# Reshaping a minibinder's interface with a CopC protein

The target is a CopC family copper resistance protein from Rhodobacterales. The site in question is a patch of beta strands and adjoining loops, where nonpolar side chains lie among charged ones.

Target sequence: MLKPLRRRTALLALAFCLAVPAFAHSKKEASSPADGATLSAAPEVITLTFDKPTTVTSIRLTGSDGTDHEVERRSPLTPATTFEATPAAIPAGSYIIEWRGLAEDGHPLQGTVSFSIQ

Starting sequence of the 91-residue helical minibinder: TIRRIIQIIRQIYQRILQIIKRGPNKKDAEELLEIFFEFMQRAMEALAAAQQQRRDDDDDDDDDDDYSFEELLRNFYKLFQLLLNYIRYLL

All structures and outcomes here are computed predictions, and none has been tested by experiment.

At the start, the binder's second helix makes most of the contacts. Its Phe37 lies against the target's Thr57, Arg100, Gly101, Leu102, Pro108 and Gln110, flanked by the binder's Leu33, Phe36, Met40 and Met44. Binder Glu30 forms a salt bridge with target Arg73, and binder Glu34 and Glu38 pair with target Arg100. From the third helix, Tyr77 reaches the target's Glu104 and Gly106.

Each design is built from the current lead and compared with it. Its substitutions carry forward only if it comes out ahead.

## The surface around target Arg100 and Leu102

The first design, with E34G and Q53K, comes out level with the start in the prediction. Glycine gives up Glu34's salt bridge to target Arg100 and its hydrogen bonds to target Thr57 and Ser58, and the binder shifts. Binder position 53 makes no lasting contact either way. These polar links look valuable but appear dispensable.

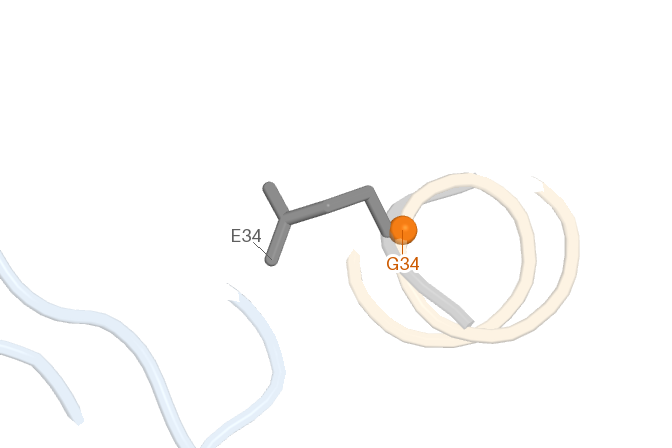
E34G with the old binder laid onto the new pose, the old side chain gray and the new orange; target residues, blue in close-ups, are too distant to be drawn here. Only one of the repeated predictions is pictured each time, with dashes for its possible hydrogen bonds; the text goes by what most predictions agree on, which may be fewer bonds.

With F37D, Q51M and R74Q, the binder is predicted to bind more weakly. It cannot be placed reliably, so its new contacts are unknown. Of the replaced residues, only Phe37 contacts the target steadily, and putting a small, charged side chain in place of its ring is the likely cause.

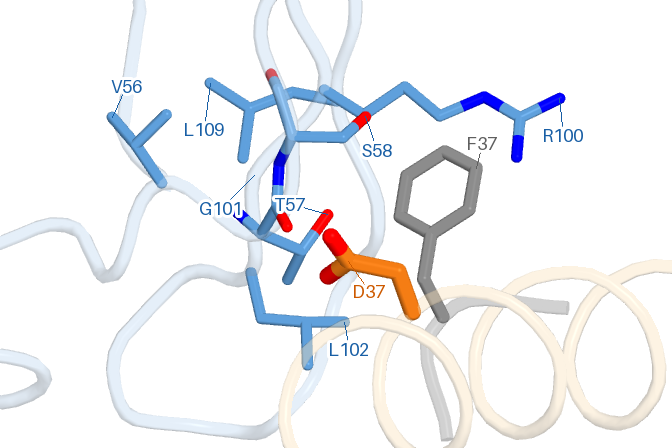
F37D laid onto the earlier pose, near target Thr57, Arg100, Gly101 and Leu102.

E38K with A50S leaves predicted binding about the same. Lys38 only grazes target Arg100, where glutamate makes a salt bridge, and binder position 50 stays clear of the target. Binder Glu34 also loses hydrogen bonds as the pose moves, again suggesting that these polar contacts contribute little.

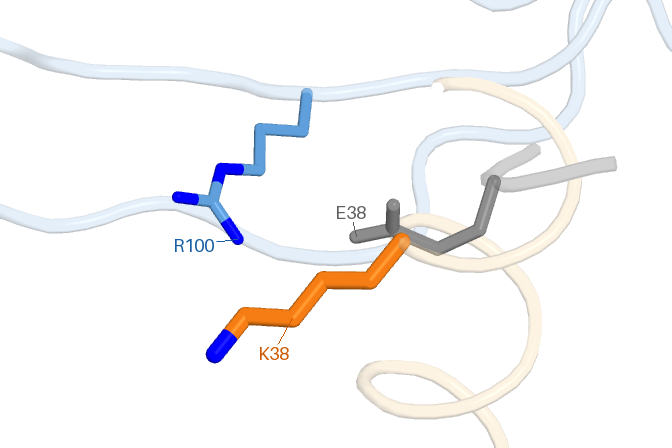
E38K beside target Arg100.

Next, Q41E, L47F and Y77F together come out behind in the prediction, with no dependable pose. In the lead, Gln41 brushes target Pro108 and Gln110, Leu47 has no steady contact, and Tyr77 rests on target Glu104 and Gly106. The added charge or the missing hydroxyl could be responsible.

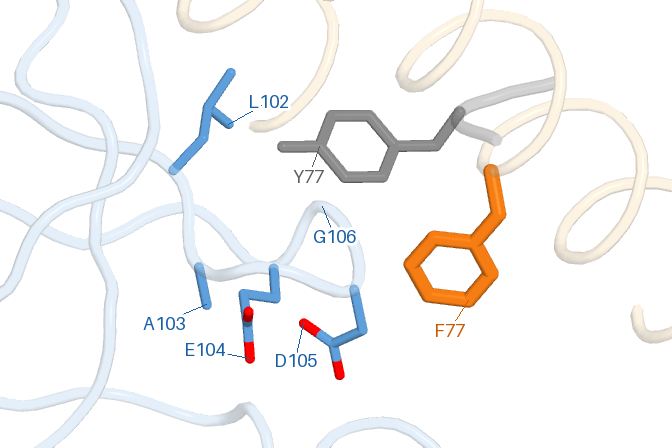
Y77F laid onto the earlier pose, beside target residues Leu102 to Gly106.

The design carrying F37T and Y77R is predicted to bind more weakly. Both aromatic contacts are replaced, and its placement becomes uncertain. Threonine probably cannot cover the target surface around Leu102 and Pro108 as phenylalanine does, though the arginine may share the blame.

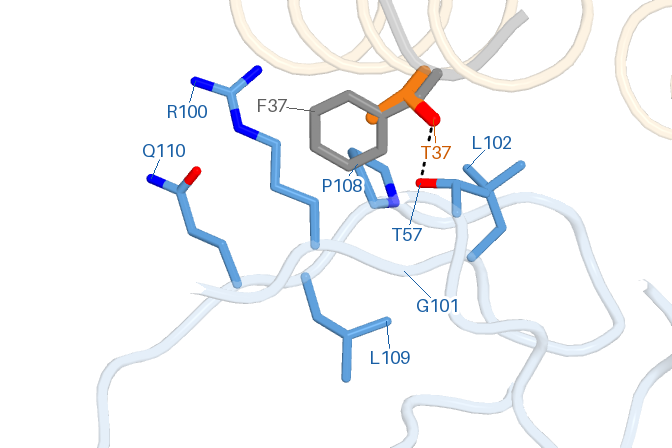
F37T among target Thr57, Arg100, Leu102 and Pro108.

Combining E34R with E70L puts the binder behind in the prediction. No reliable pose emerges. Binder Glu70 has no steady contact to lose, whereas Arg34 would bring a bulky positive group toward target Arg100. Since glycine is tolerated here, crowding or repulsion is a likelier explanation than the lost salt bridge.

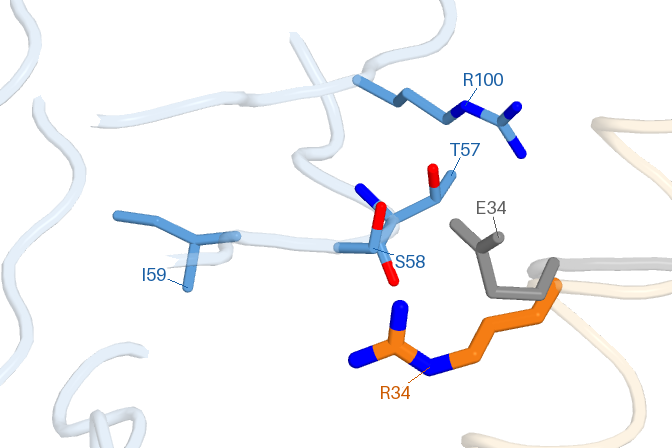
E34R laid onto the earlier pose, with target Thr57, Ser58, Ile59 and Arg100.

A50G and Y77V make no clear difference to predicted binding. In the shifted pose, valine lacks the tyrosine's contacts with target Glu104 and Gly106, and binder position 50 remains out of contact. Tyr77 therefore seems optional, so its loss alone is unlikely to explain the earlier setbacks.

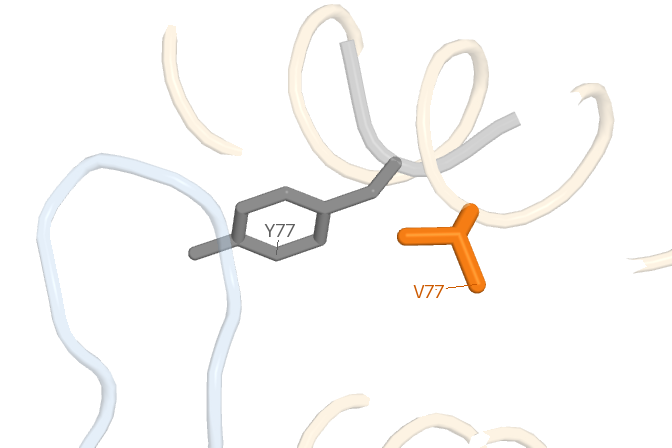
Y77V with the old binder laid onto the new pose and no target residue near enough to draw.

A design with E34A, F69M and R74K ties with the lead in the prediction. Alanine, like glycine, drops Glu34's links to target Thr57, Ser58 and Arg100, while the other substitutions lie off the interface on the third helix. Small residues appear acceptable at binder position 34, and the starting design remains the current lead.

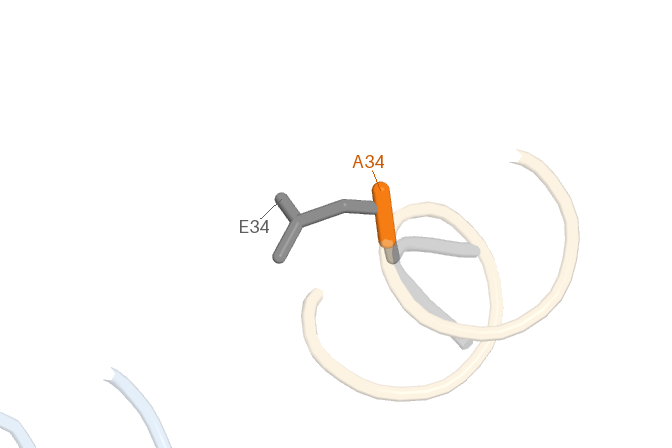
E34A with the old binder laid onto the new pose and no target residue within drawing range.

## The second helix against the target's strands

With E30Q and F37W, the binder is predicted to bind more tightly and becomes the current lead. Gln30 trades the salt bridge to target Arg73 for glancing contacts. Trp37 keeps most of the phenylalanine's packing and adds hydrogen bonds to the backbone of target Gly101 and Leu109. Tryptophan offers a broad ring and an NH group, which suits a surface of mixed side chains and accessible backbone. It probably drives the gain, although the substitutions are not tested separately.

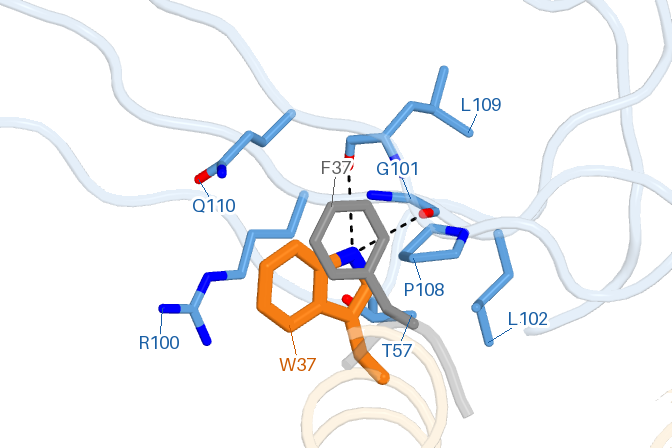
F37W against target Arg100, Gly101, Leu102, Pro108 and Leu109.

W37F, Q41L and Q51Y come out far behind this lead in the prediction, and the pose is unresolved. Phenylalanine cannot make the tryptophan's side-chain hydrogen bonds, which plausibly accounts for part of the drop. Binder Gln41, resting on target Pro108 in the lead, changes too, so the reversal is not a clean test.

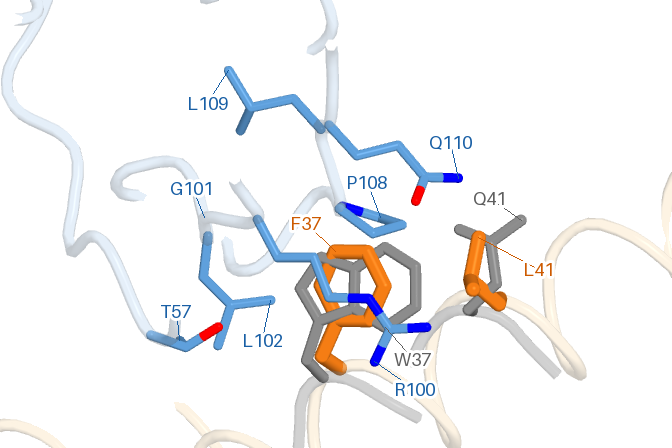
W37F and Q41L near target Gly101, Leu102, Pro108 and Gln110.

The L33K and Y67F design is predicted to bind much more weakly, with no trustworthy placement. In the lead, Leu33 nestles against target Thr55, Thr57 and Leu77, while Tyr67 makes no steady contact. Lysine would probably have to shed water from its charge there without finding an acidic partner.

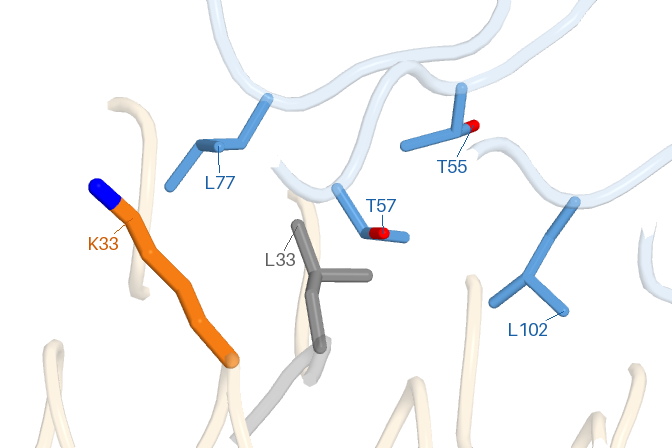
L33K laid onto the earlier pose, with target Thr55, Thr57, Leu77 and Leu102.

Q30N plus E38K leaves the prediction essentially unchanged. Asn30 loses touch with the target, and Lys38 puts a positive charge near target Arg100 in place of a salt bridge. The binder resettles, losing some packing while its Tyr77 gains a hydrogen bond to the backbone of target Ala103. Binder position 38 again tolerates charge reversal.

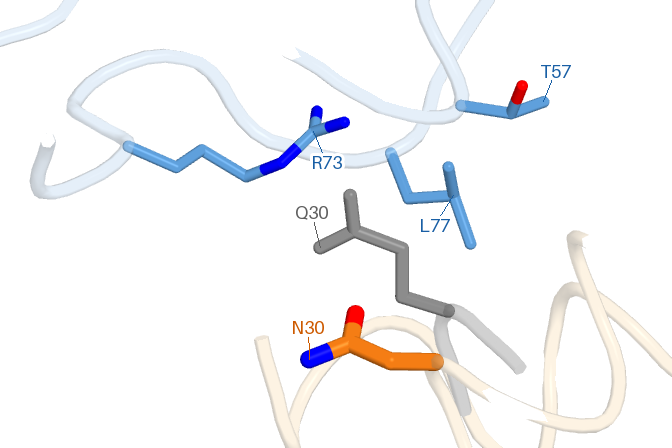
Q30N with target Thr57, Arg73 and Leu77.

Introducing W37I and D63Y sends the design far behind in the prediction. Its pose cannot be established. Binder Asp63 lies off the interface, so the likely cause is isoleucine, which is nonpolar but supplies neither a flat ring nor a side-chain hydrogen bond. Hydrophobicity alone seems insufficient at position 37.

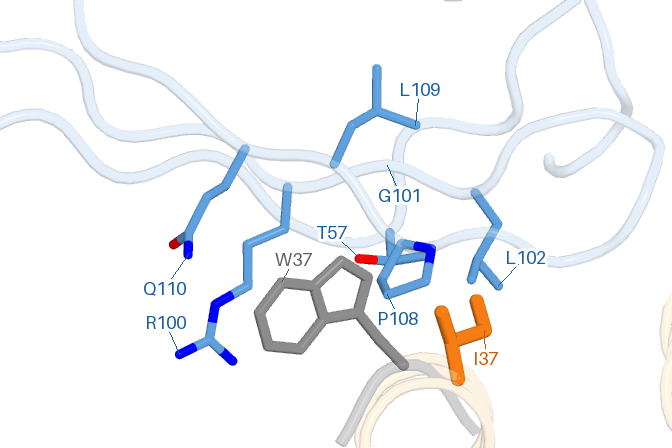
W37I laid onto the earlier pose, among target Arg100, Gly101, Leu102 and Pro108.

## The turn around target Gly106

M40Q and F80R are predicted to tighten binding, and both join the current lead. Gln40 preserves the methionine's packing against target Gly106 and Pro108 and adds a hydrogen bond to the Gly106 backbone. On the third helix, where Phe80 has no steady contact, Arg80 touches target Gly106 and bonds to the backbone of target Asp105. This turn offers backbone partners for polar side chains, but either substitution could explain the gain.

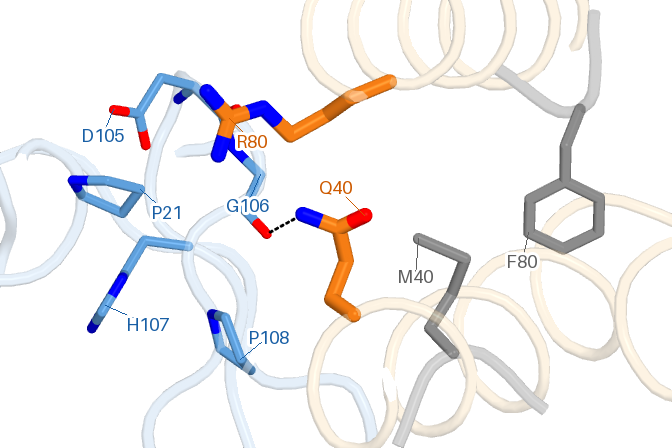
M40Q and F80R beside target Asp105, Gly106, His107 and Pro108.

## The edge near target Leu77

With K26L and D56G, the design comes out behind in the prediction. Leu26 gains a contact with target Leu77, and binder position 56 has none before or after. As the pose shifts, binder Glu34 gains hydrogen bonds, but binder Leu84 leaves target Asp105 and binder Arg88 loses its bond to the backbone of target Glu104. Those losses may outweigh the gains, or glycine may loosen the second helix.

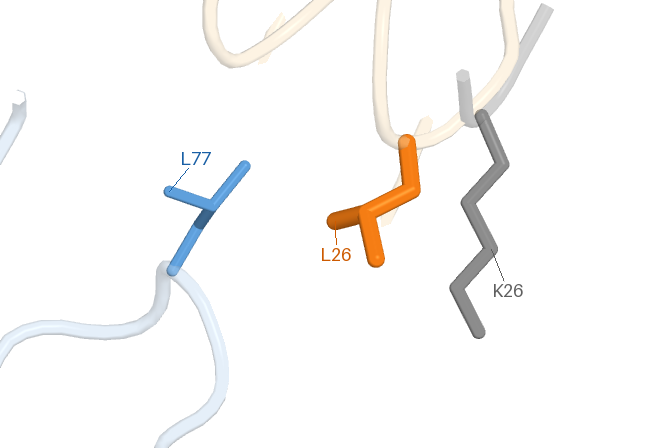
K26L near target Leu77, with the old binder laid onto the new pose.

L33Y together with Q41M is predicted to bind far more weakly. Tyr33 reaches target Thr57 and Leu102 as well as Leu77, and Met41 settles on target Pro108, while binder Leu91 loses contact with target Thr78. The contacts do not readily explain so large a drop. One possibility is that the bulky tyrosine pushes the binder into a poorer fit.

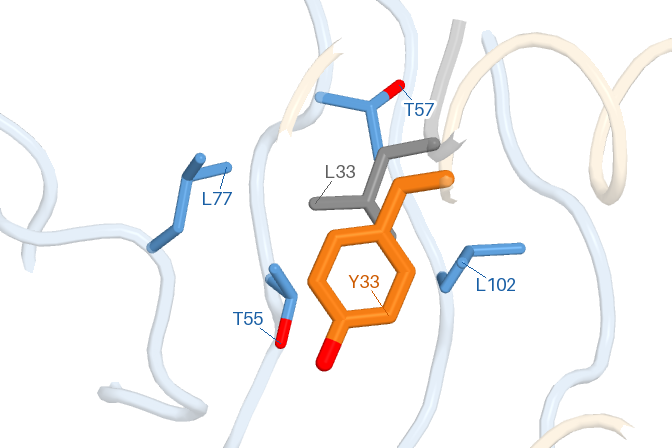
L33Y among target Thr55, Thr57, Leu77 and Leu102.

## Both helices along target Leu102 to Pro108

The combination of Q41M, Q52A and R80Q comes out far ahead in the prediction and becomes the current lead. Met41 lies against target Pro108, which glutamine only skims, and its flexible nonpolar chain is a reasonable match for a proline ring. Ala52 makes no steady contact, and Gln80 gives up the arginine's contacts with target Asp105 and Gly106. No single substitution can take the credit, but Met41's presence here points to Tyr33 as the previous design's problem.

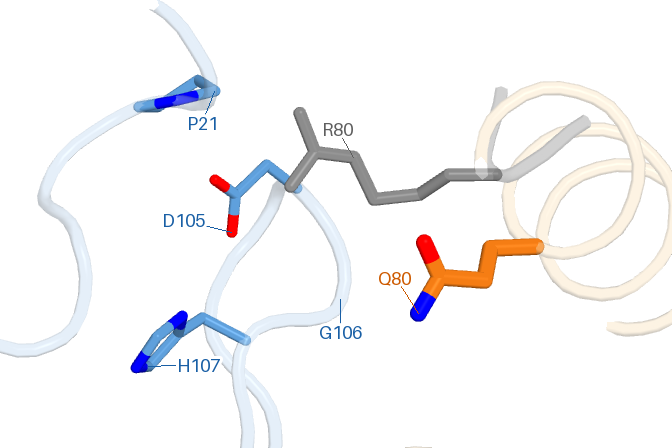
R80Q with target Pro21, Asp105, Gly106 and His107.

F36L and Q80R make predicted binding much weaker. Leu36 still touches target Leu102, though it offers less surface than phenylalanine. Arg80 recovers its contacts with target Asp105 and Gly106, but binder Gln81 and Arg88 lose their hydrogen bonds to the backbone of target Asp105 and Ala103, respectively. Arginine may displace a better arrangement of the third helix.

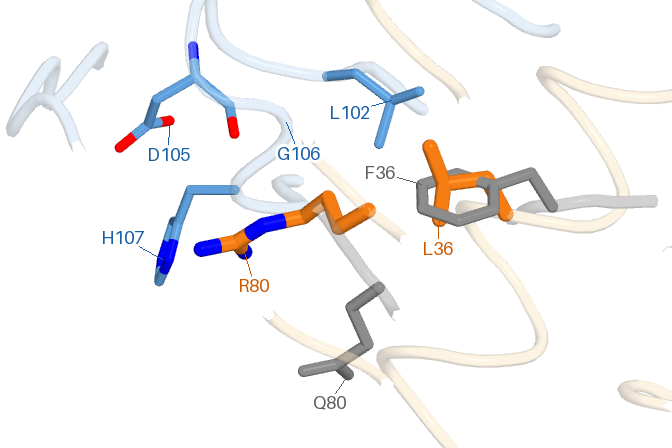
Q80R and F36L near target Leu102, Asp105 and Gly106, with the old binder laid onto the new pose.

Pairing D56G with Q80R leaves the design behind in the prediction. Arg80 touches target Gly106, Gly56 contacts nothing steadily, and the same bonds from binder Gln81 and Arg88 disappear. The repeated pattern suggests that Arg80 is a liability and that its earlier success owes more to Gln40. Some doubt remains, because both designs containing D56G also fall behind.

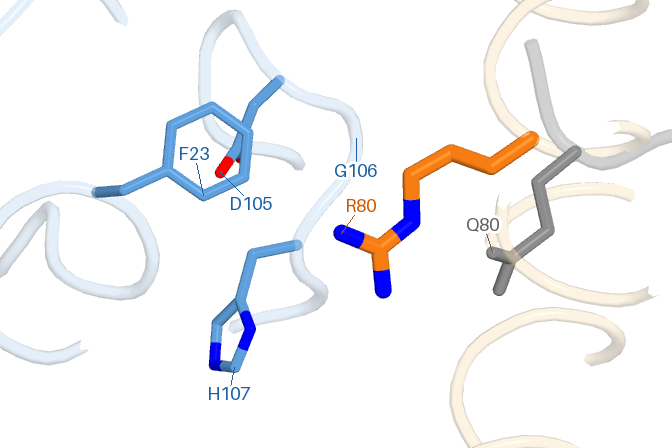
Q80R with target Phe23, Asp105, Gly106 and His107.

## The interface as a whole

The best design carries E30Q, F37W, M40Q, Q41M, Q52A and F80Q. It is predicted to bind far more tightly than the start, and its interface is modelled with confidence.

Final sequence: TIRRIIQIIRQIYQRILQIIKRGPNKKDAQELLEIFWEFQMRAMEALAAAQAQRRDDDDDDDDDDDYSFEELLRNFYKLQQLLLNYIRYLL

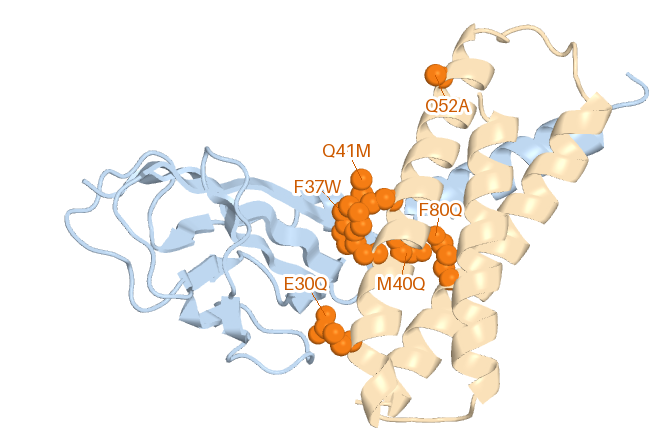
The final complex, with the target pale blue, the binder pale orange and side chains that differ from the start as orange spheres.

The predictions favor a binder centered on tryptophan at position 37, covering the target's Arg100, Leu102 and Pro108 while hydrogen bonding to the backbone of target Gly101 and Leu109. Around it they favor nonpolar side chains: Leu33 against target Thr57 and Leu77, Phe36 against target Leu102, and Met41 and Met44 against target Pro108. At the binder's end, Leu91 rests on target Leu77 and Thr78.

The favored polar contacts go to the target's backbone. Binder Gln30, Gln40 and Gln81 reach target Thr57, Gly106 and Asp105, respectively, and binder Arg88 reaches target Ala103 and Glu104. The starting salt bridges each appear dispensable.

Because the substitutions come in groups, the cautions are inferences. The predictions argue against a nonaromatic residue at binder position 37, lysine or tyrosine at 33, arginine at 34 or 80, and possibly leucine at 36 or glycine at 56. They also suggest judging any added contact by what happens across the rest of the interface.